# Fitting a minibinder to an anti-sigma factor antagonist

How does a small protein grip a surface that is both greasy and charged? This site on an anti-sigma factor antagonist from Acidimicrobiia is mostly helical, with leucines, valines and an isoleucine lying among glycines, serines and arginines. A binder has to cover the nonpolar patches while accommodating the polar groups it shields from water.

The target sequence, possibly one domain of the protein: MNTHQHPQDRPGDLPIEIDQEQSHTIVRVVGPLDSSTSPTLRDCLAGLLDGGTEDLVVALDSVPFCDSSGLGVLVGAHRRLAHDGGHLAVSRPRPPVRHLLEISGLDRVFDVR

The starting binder, 77 residues long: MGELEKIILEAASDSGRRPSPELIERITAYVRDPEEFIGLPDPDDDDIVEILDFLLGNLSDKAIKALREYARALAEQ

In silico complex, binder last:
Amino acid sequence: MNTHQHPQDRPGDLPIEIDQEQSHTIVRVVGPLDSSTSPTLRDCLAGLLDGGTEDLVVALDSVPFCDSSGLGVLVGAHRRLAHDGGHLAVSRPRPPVRHLLEISGLDRVFDVR
Amino acid sequence: MGELEKIILEAASDSGRRPSPELIERITAYVRDPEEFIGLPDPDDDDIVEILDFLLGNLSDKAIKALREYARALAEQ
Repeated sequence: MNTHQHPQDRPGDLPIEIDQEQSHTIVRVVGPLDSSTSPTLRDCLAGLLDGGTEDLVVALDSVPFCDSSGLGVLVGAHRRLAHDGGHLAVSRPRPPVRHLLEISGLDRVFDVR
Repeated sequence: MGELEKIILEAASDSGRRPSPELIERITAYVRDPEEFIGLPDPDDDDIVEILDFLLGNLSDKAIKALREYARALAEQ
């Protein structure tokens, strides 16, 4: 159907794997989280939260790099879950992302596994 | 202007960007206690992204760490 679309206008591709059981969801992000890719994750997480997910784990073990835009998406999800009595965990951040969480102070905000 | 605000301004001067007094106040509040700040209803998600963007895009890792260590020491007094 859309084979005549050209790649120069694609938003940043971000493969996301979702494993959802009842109200518990694991979201595995594959690739860098920056301003070009974070909207994809934001829309994904918003949809899961709108759908009633109460316990969310965002797995970062395949994320080599993250910036303030990526962190902002995680903070937004955290705030929604905390407001609604749910829980966000961030699992297995790689060393560059773990460092970013530490210097930003978000390592104390998020449940980092 | 408080001591944390002065530190933020000095660290940011080399970036060529001058944060507003309102942004400085929000950054100062965030640095003192990020968990408390993020739990407040008044800052929206865009405000928090602006804070993170400023800290991570305009301050060195050393400056951020020093700022957070200083803010923590003040809270203990």

All structures and outcomes here come from computation, and none from experiment. Each design makes several changes to the current lead, the best design so far, so explanations are inferences. Changed residues always belong to the binder, and the partners they touch belong to the target.

## Helix 4 and its neighbors

The first design combines I48A, L52P, D61N and R72K. In helix 4, I48 rests on the target's V75 and R79, and L52 on S68, L71 and L106. In helix 5, D61 hydrogen-bonds to H99 and touches I103, while R72 sits near the like-charged R108. The design is predicted to bind far worse, and no reliable pose emerges. Proline probably disrupts helix 4, while alanine offers less nonpolar surface.

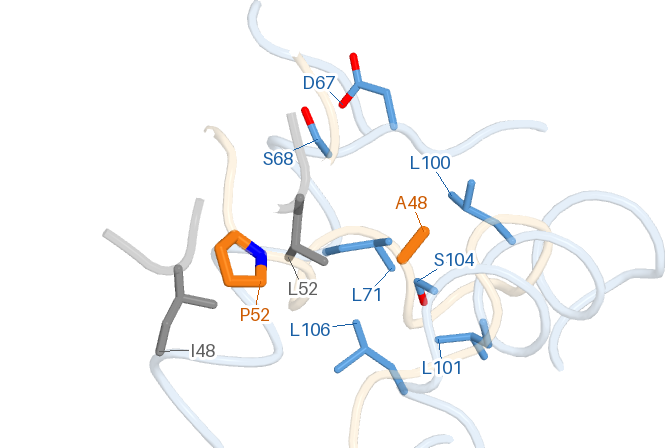
L52P and I48A overlaid on the starting pose near target S68, L71 and L106, with old side chains gray, new ones orange and target residues blue. Dashes in these pictures mark polar contacts in a single prediction; the text counts only contacts that most of the models share.

Next come D44P, D45S, L52M and D61E. D44 grazes the target's R79, D45 forms a salt bridge with it, and L52 and D61 sit as before. The modelled interface deteriorates sharply. Neither P44 nor S45 holds a contact, M52 trades L106 for S104, and E61 keeps the bond to H99. Binder I48 also loses R79, and I64 loses I103. Serine may be too short to reach the arginine.

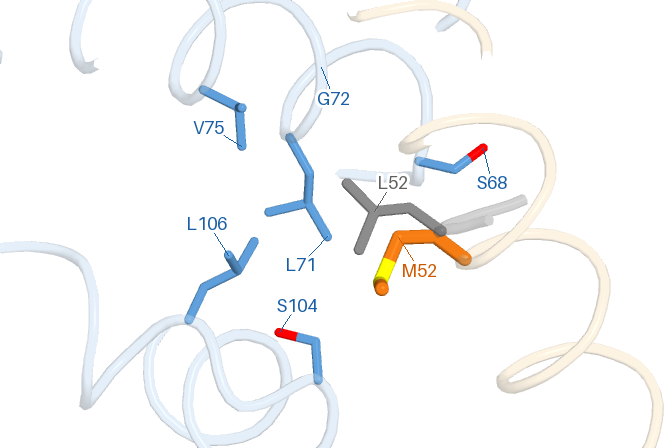
L52M among target S68, L71, S104 and L106.

## The edge around the target's R108

E35M, I38M and R68E alter helices 3 and 5. E35 brushes R108 and V109, while I38 packs against V75, R79 and V109 and bonds to R79 through its backbone. Binder R68 bonds to the backbone of E102, close to the positive R108. The combination is computed to be highly unfavorable, leaving the binder's placement uncertain. Glutamate should relieve repulsion with R108, but it may repel E102, and flexible methionine may fit less snugly than isoleucine.

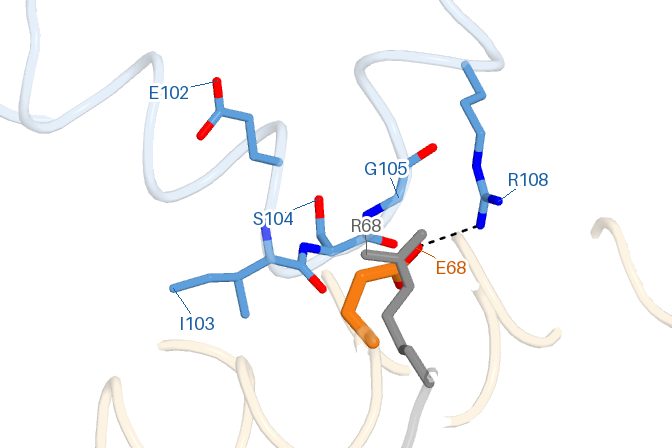
R68E beside target E102, I103 and R108.

Another design carries Y30M, E35W, D53S and D61T. Y30 hydrogen-bonds to the backbone of the target's S104, D53 to S68 and D61 to H99, while E35 lies lightly against R108 and V109. Predicted affinity is much lower, with no trustworthy pose. Methionine lacks tyrosine's hydroxyl, and the short serine and threonine may not reach their partners.

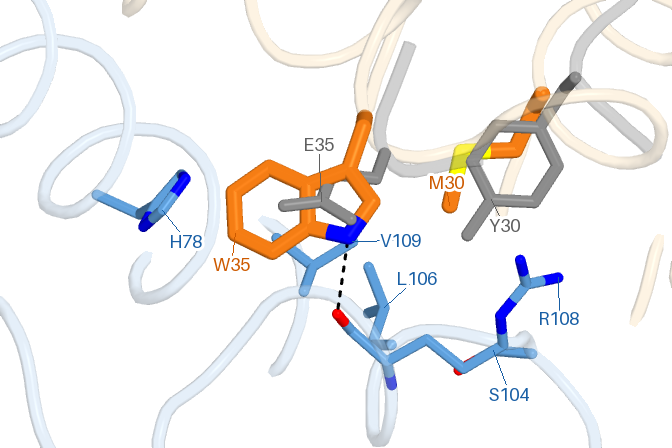
E35W and Y30M near target S104, R108 and V109.

V31I, D45N and R68Q follow. V31 has no lasting contact, D45 pairs with the target's R79, and R68 bonds to the E102 backbone beside R108. The modelled interface improves, and this becomes the current lead.

Q68 now bonds to the backbone of I103, and I31 just reaches R108. N45 hydrogen-bonds to R79 and the G72 backbone and packs on V75. Binder Y30 and L52 settle against S104, and P34 against R108, although P43 and I48 lose contacts with R79, and L52 with L106. Plausibly, glutamine removes a repulsion while still donating a hydrogen bond, but its share of the gain cannot be separated out.

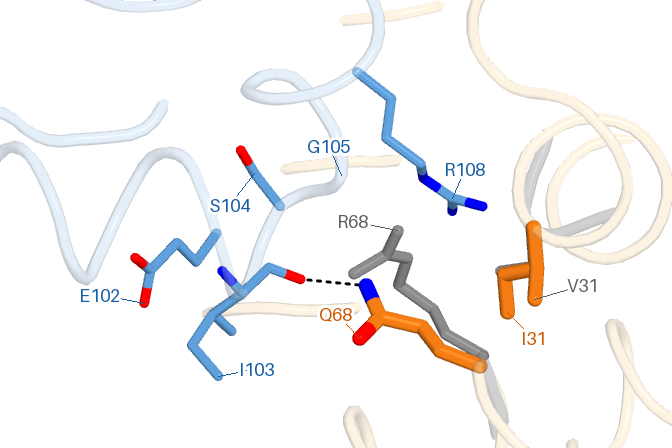
R68Q and V31I near target E102, I103 and R108.

## Helix 3 against the target's V75 and V109

On this lead, E35V, I38E, N45D and D61Q are tried together. E35 skims R108 and V109, I38 covers V75, R79 and V109, N45 engages G72, V75 and R79, and D61 bonds to H99. The set is predicted to be very harmful, and the model cannot place the binder with confidence. Burying a glutamate against two valines is a likely cost, even with an arginine nearby.

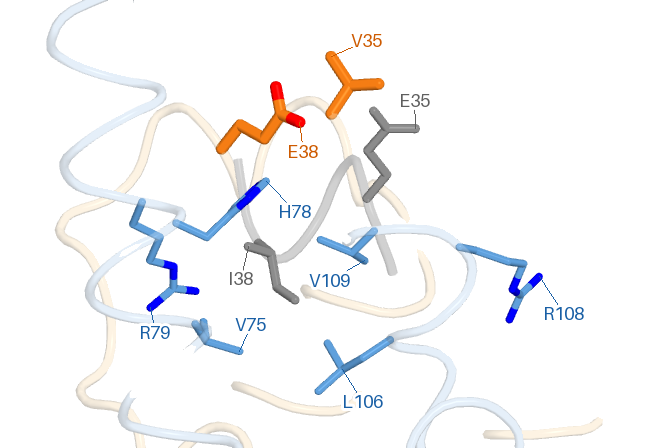
I38E and E35V overlaid on the lead's pose near target V75, R79 and V109.

E35K, D44T, V49N and K65I act around the margins. E35 has only glancing contact with R108 and V109, as V49 does with S68 and G72. D44 has no steady partner, and K65 lies on I103. This design is predicted to bind better and takes over as the current lead, carrying the earlier changes forward.

K35 packs on V109, I65 stays on I103, T44 grazes R79 and N49 grazes G72. Binder P34 gains G105, and P43 and I48 recover their contacts with R79, while L52 leaves S68 and S104. Lysine's hydrocarbon stem may suit V109, and isoleucine is a natural partner for I103. The contacts do not explain why a new positive charge is tolerated near R108.

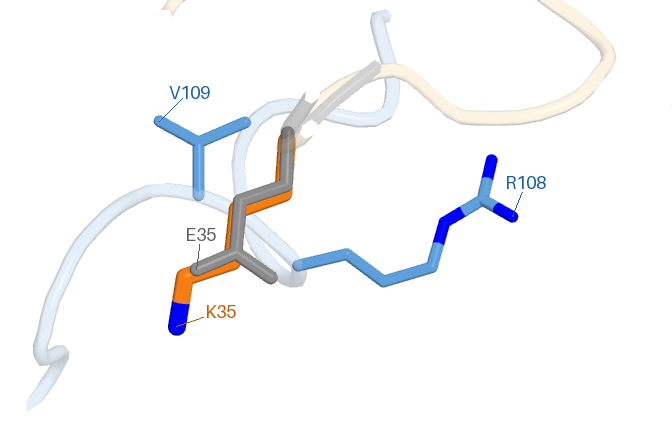
E35K beside target R108 and V109.

I38F, I48V and L52R replace aliphatic side chains. I38 and I48 share the target's V75 and R79, and L52 now lies on L71 and L106. Predicted affinity is far lower, and no dependable pose is found. Arginine brings charge to a leucine patch, while phenylalanine may crowd its site and valine underfill its own.

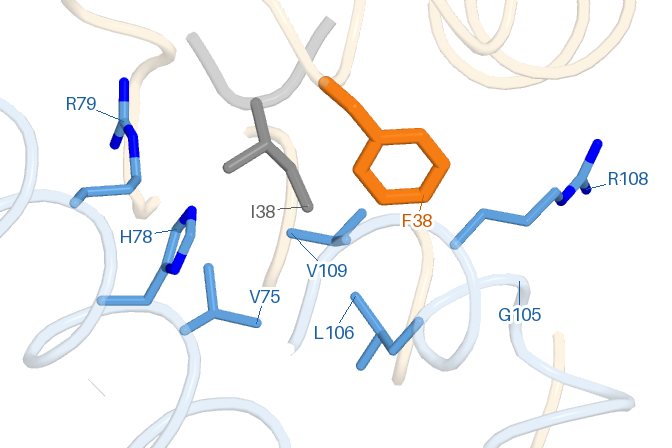
I38F overlaid on the lead's pose among target V75, R79 and V109.

Then come Y30N, I38V, D53E and I64L. Y30 packs and hydrogen-bonds at the target's S104, I38 spans V75 to V109, D53 now only brushes S68, and I64 rests on I103. The result is computed to be strongly unfavorable, with the pose unresolved. Asparagine is polar but probably lacks tyrosine's reach, and valine gives up a carbon of packing.

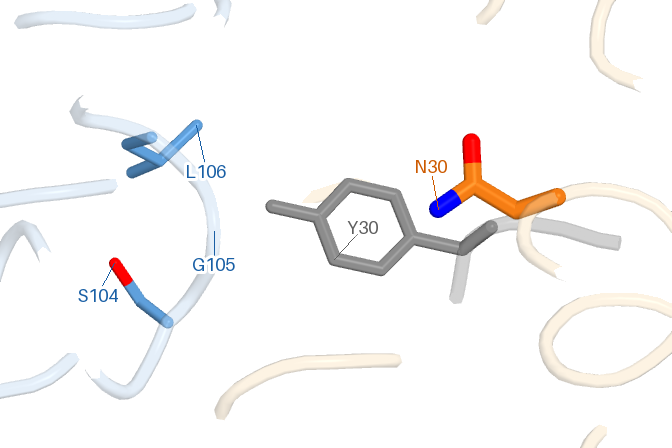
Y30N overlaid on the lead's pose near target S104, G105 and L106.

I38V returns alongside I48V, L52D and D61H. The isoleucines both cover V75 and R79, L52 meets L71 and L106, and D61 contacts H99 and I103. The design is predicted to bind much worse and has no convincing placement. Aspartate between leucines would shed water for little return, which could obscure any effect of the valines.

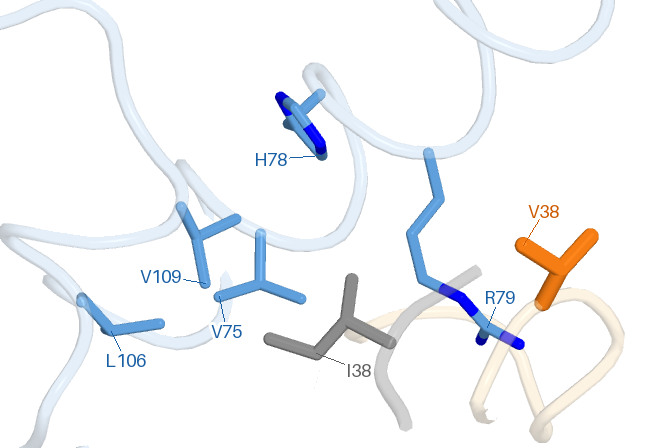
I38V overlaid on the lead's pose near target V75, R79 and V109.

## The loops and the rim

P34Q, T44Q and D53L come next. P34 nestles against the target's G105 and R108, while T44 makes slight contact with R79, and D53 with S68. These changes are predicted to be severely harmful, and the pose becomes uncertain. A compact, rigid proline may suit the close approach to glycine, though without a pose the cause stays open.

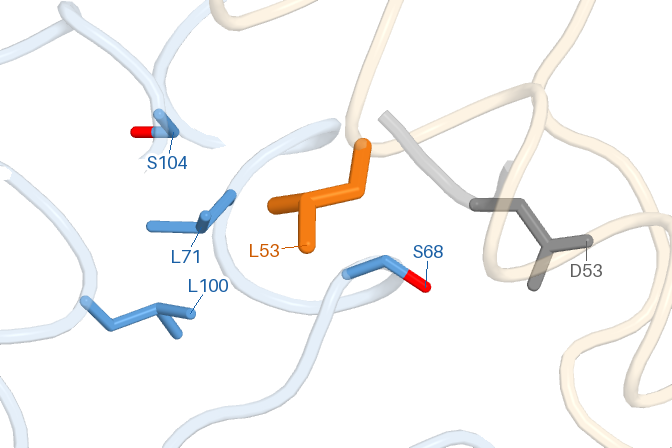
D53L overlaid on the lead's pose near target S68, L71 and L100.

The following design makes I38L, P43K, I64V and Q68M. I38 packs on V75, R79 and V109, P43 bonds to R79 through its backbone, I64 touches I103, and Q68 bonds to the backbone of E102 and I103. The modelled interface deteriorates greatly. L38 keeps the valines and its backbone bond but stops packing on R79. K43 and V64 retain their predecessors' contacts, while M68 swaps hydrogen bonds for packing on S104 and G105. Binder P34, L52 and L56 lose G105, L106 and S104 respectively, suggesting a looser fit overall.

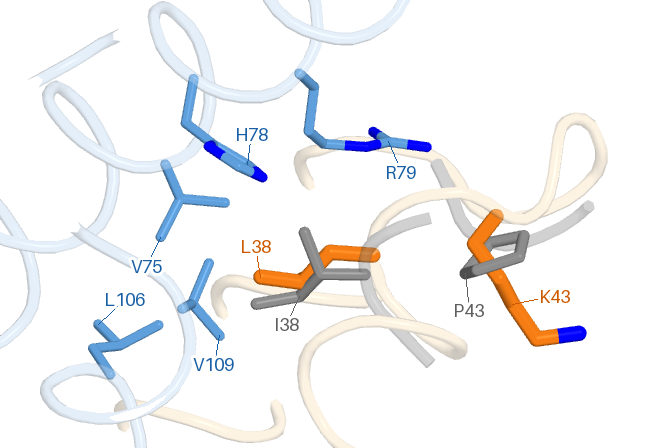
I38L and P43K near target V75, R79 and V109.

Y30M, P34S and I64V all face one stretch of the target: Y30 at S104, P34 at G105 and R108, and I64 at I103. Predicted affinity is again much lower, without a reliable pose. Losing the tyrosine hydroxyl and shrinking the other side chains probably weakens the hold on this stretch.

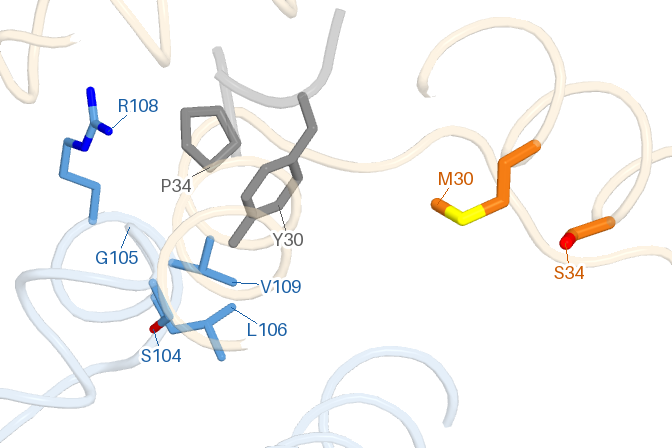
Y30M and P34S overlaid on the lead's pose near target S104, G105 and R108.

With L40Q, L52M and Q68N, the changes fall on L40's backbone link to R79, L52's seat on L71 and L106, and Q68's bonds to E102 and I103. The design is computed to be far less favorable. Q40 preserves the backbone bond, M52 keeps only L106, and N68 bonds to R108 instead. Binder D61 and I65 come away from I103, and L56 from S104. Asparagine may be too short to hold helix 5 as glutamine does.

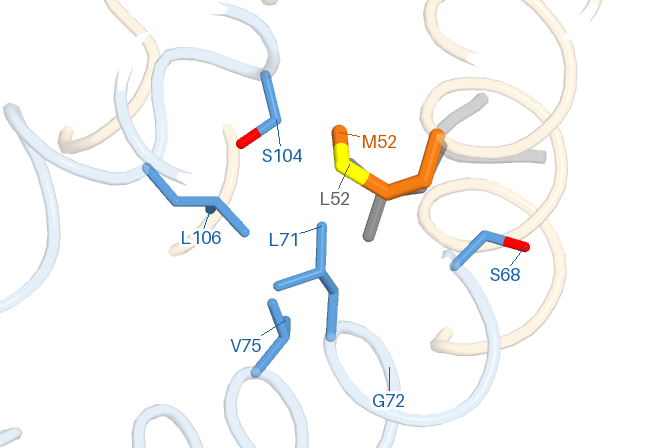
L52M among target L71, S104 and L106.

D33G, P43V and L59I are all loop changes. Only P43 has a steady contact, its backbone bond to the target's R79. The binder is predicted to bind far worse, and its position is unclear. Contacts offer little explanation, though glycine and the loss of proline could loosen the loops.

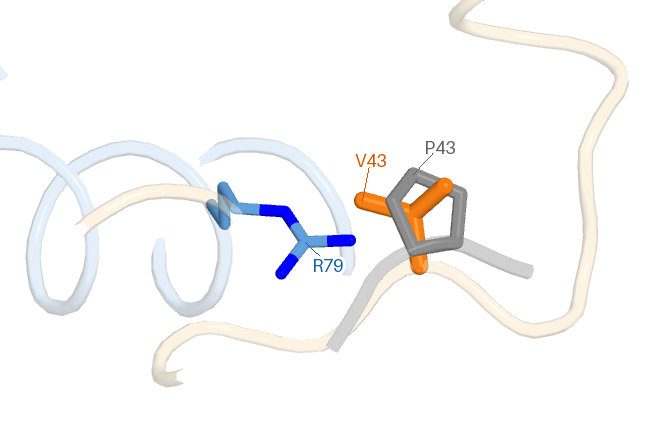
P43V overlaid on the lead's pose beside target R79.

Another combination is I38Y, N49A, L56S and Q68M. I38 covers V75, R79 and V109, N49 skims G72, L56 packs on S68, L100, I103 and S104, and Q68 bonds to the target's backbone. The set is predicted to be very harmful, with no credible pose. Serine likely leaves a gap, tyrosine may be too bulky, and methionine cannot replace an amide's hydrogen bonds.

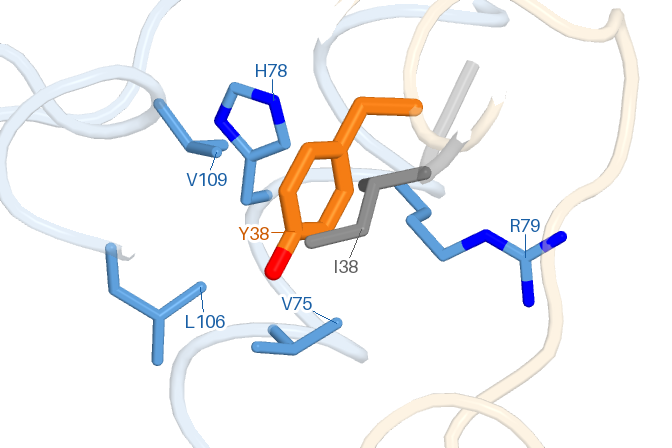
I38Y overlaid on the lead's pose among target V75, R79 and V109.

## What this target wants

The best design carries V31I, E35K, D44T, D45N, V49N, K65I and R68Q. It has a confidently modelled interface and is predicted to bind far better than the start.

Its sequence: MGELEKIILEAASDSGRRPSPELIERITAYIRDPKEFIGLPDPTNDDINEILDFLLGNLSDKAIIALQEYARALAEQ

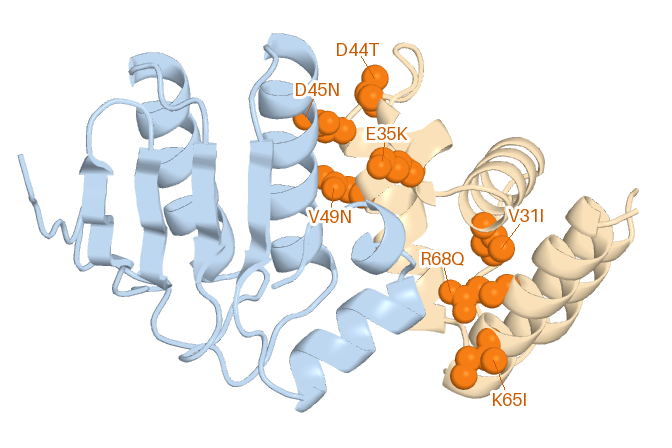
The final complex, with the target pale blue, the binder pale orange and changed side chains as orange spheres.

The predictions favor a closely fitted aliphatic center: binder I38 and I48 over the target's V75 and R79, L52 on L71 and L106, L56 on L100 and I103, and I64 and I65 on I103. At the edge, they favor compact P34 against G105 and R108, and K35 along V109.

Around that center, they favor polar groups with the right reach: Y30 to the S104 backbone, D61 to H99, N45 to R79, and neutral Q68 to the backbone of E102 and I103. The binder's backbone at 38, 40 and 43 also holds R79.

They argue against charge or proline at 52, charge or aromatic bulk at 38, and shorter side chains at 30, 48 and 56. Even I38L and L52M appear only in designs with much lower predicted affinity. Because every change came with others, these preferences are best supported as a set.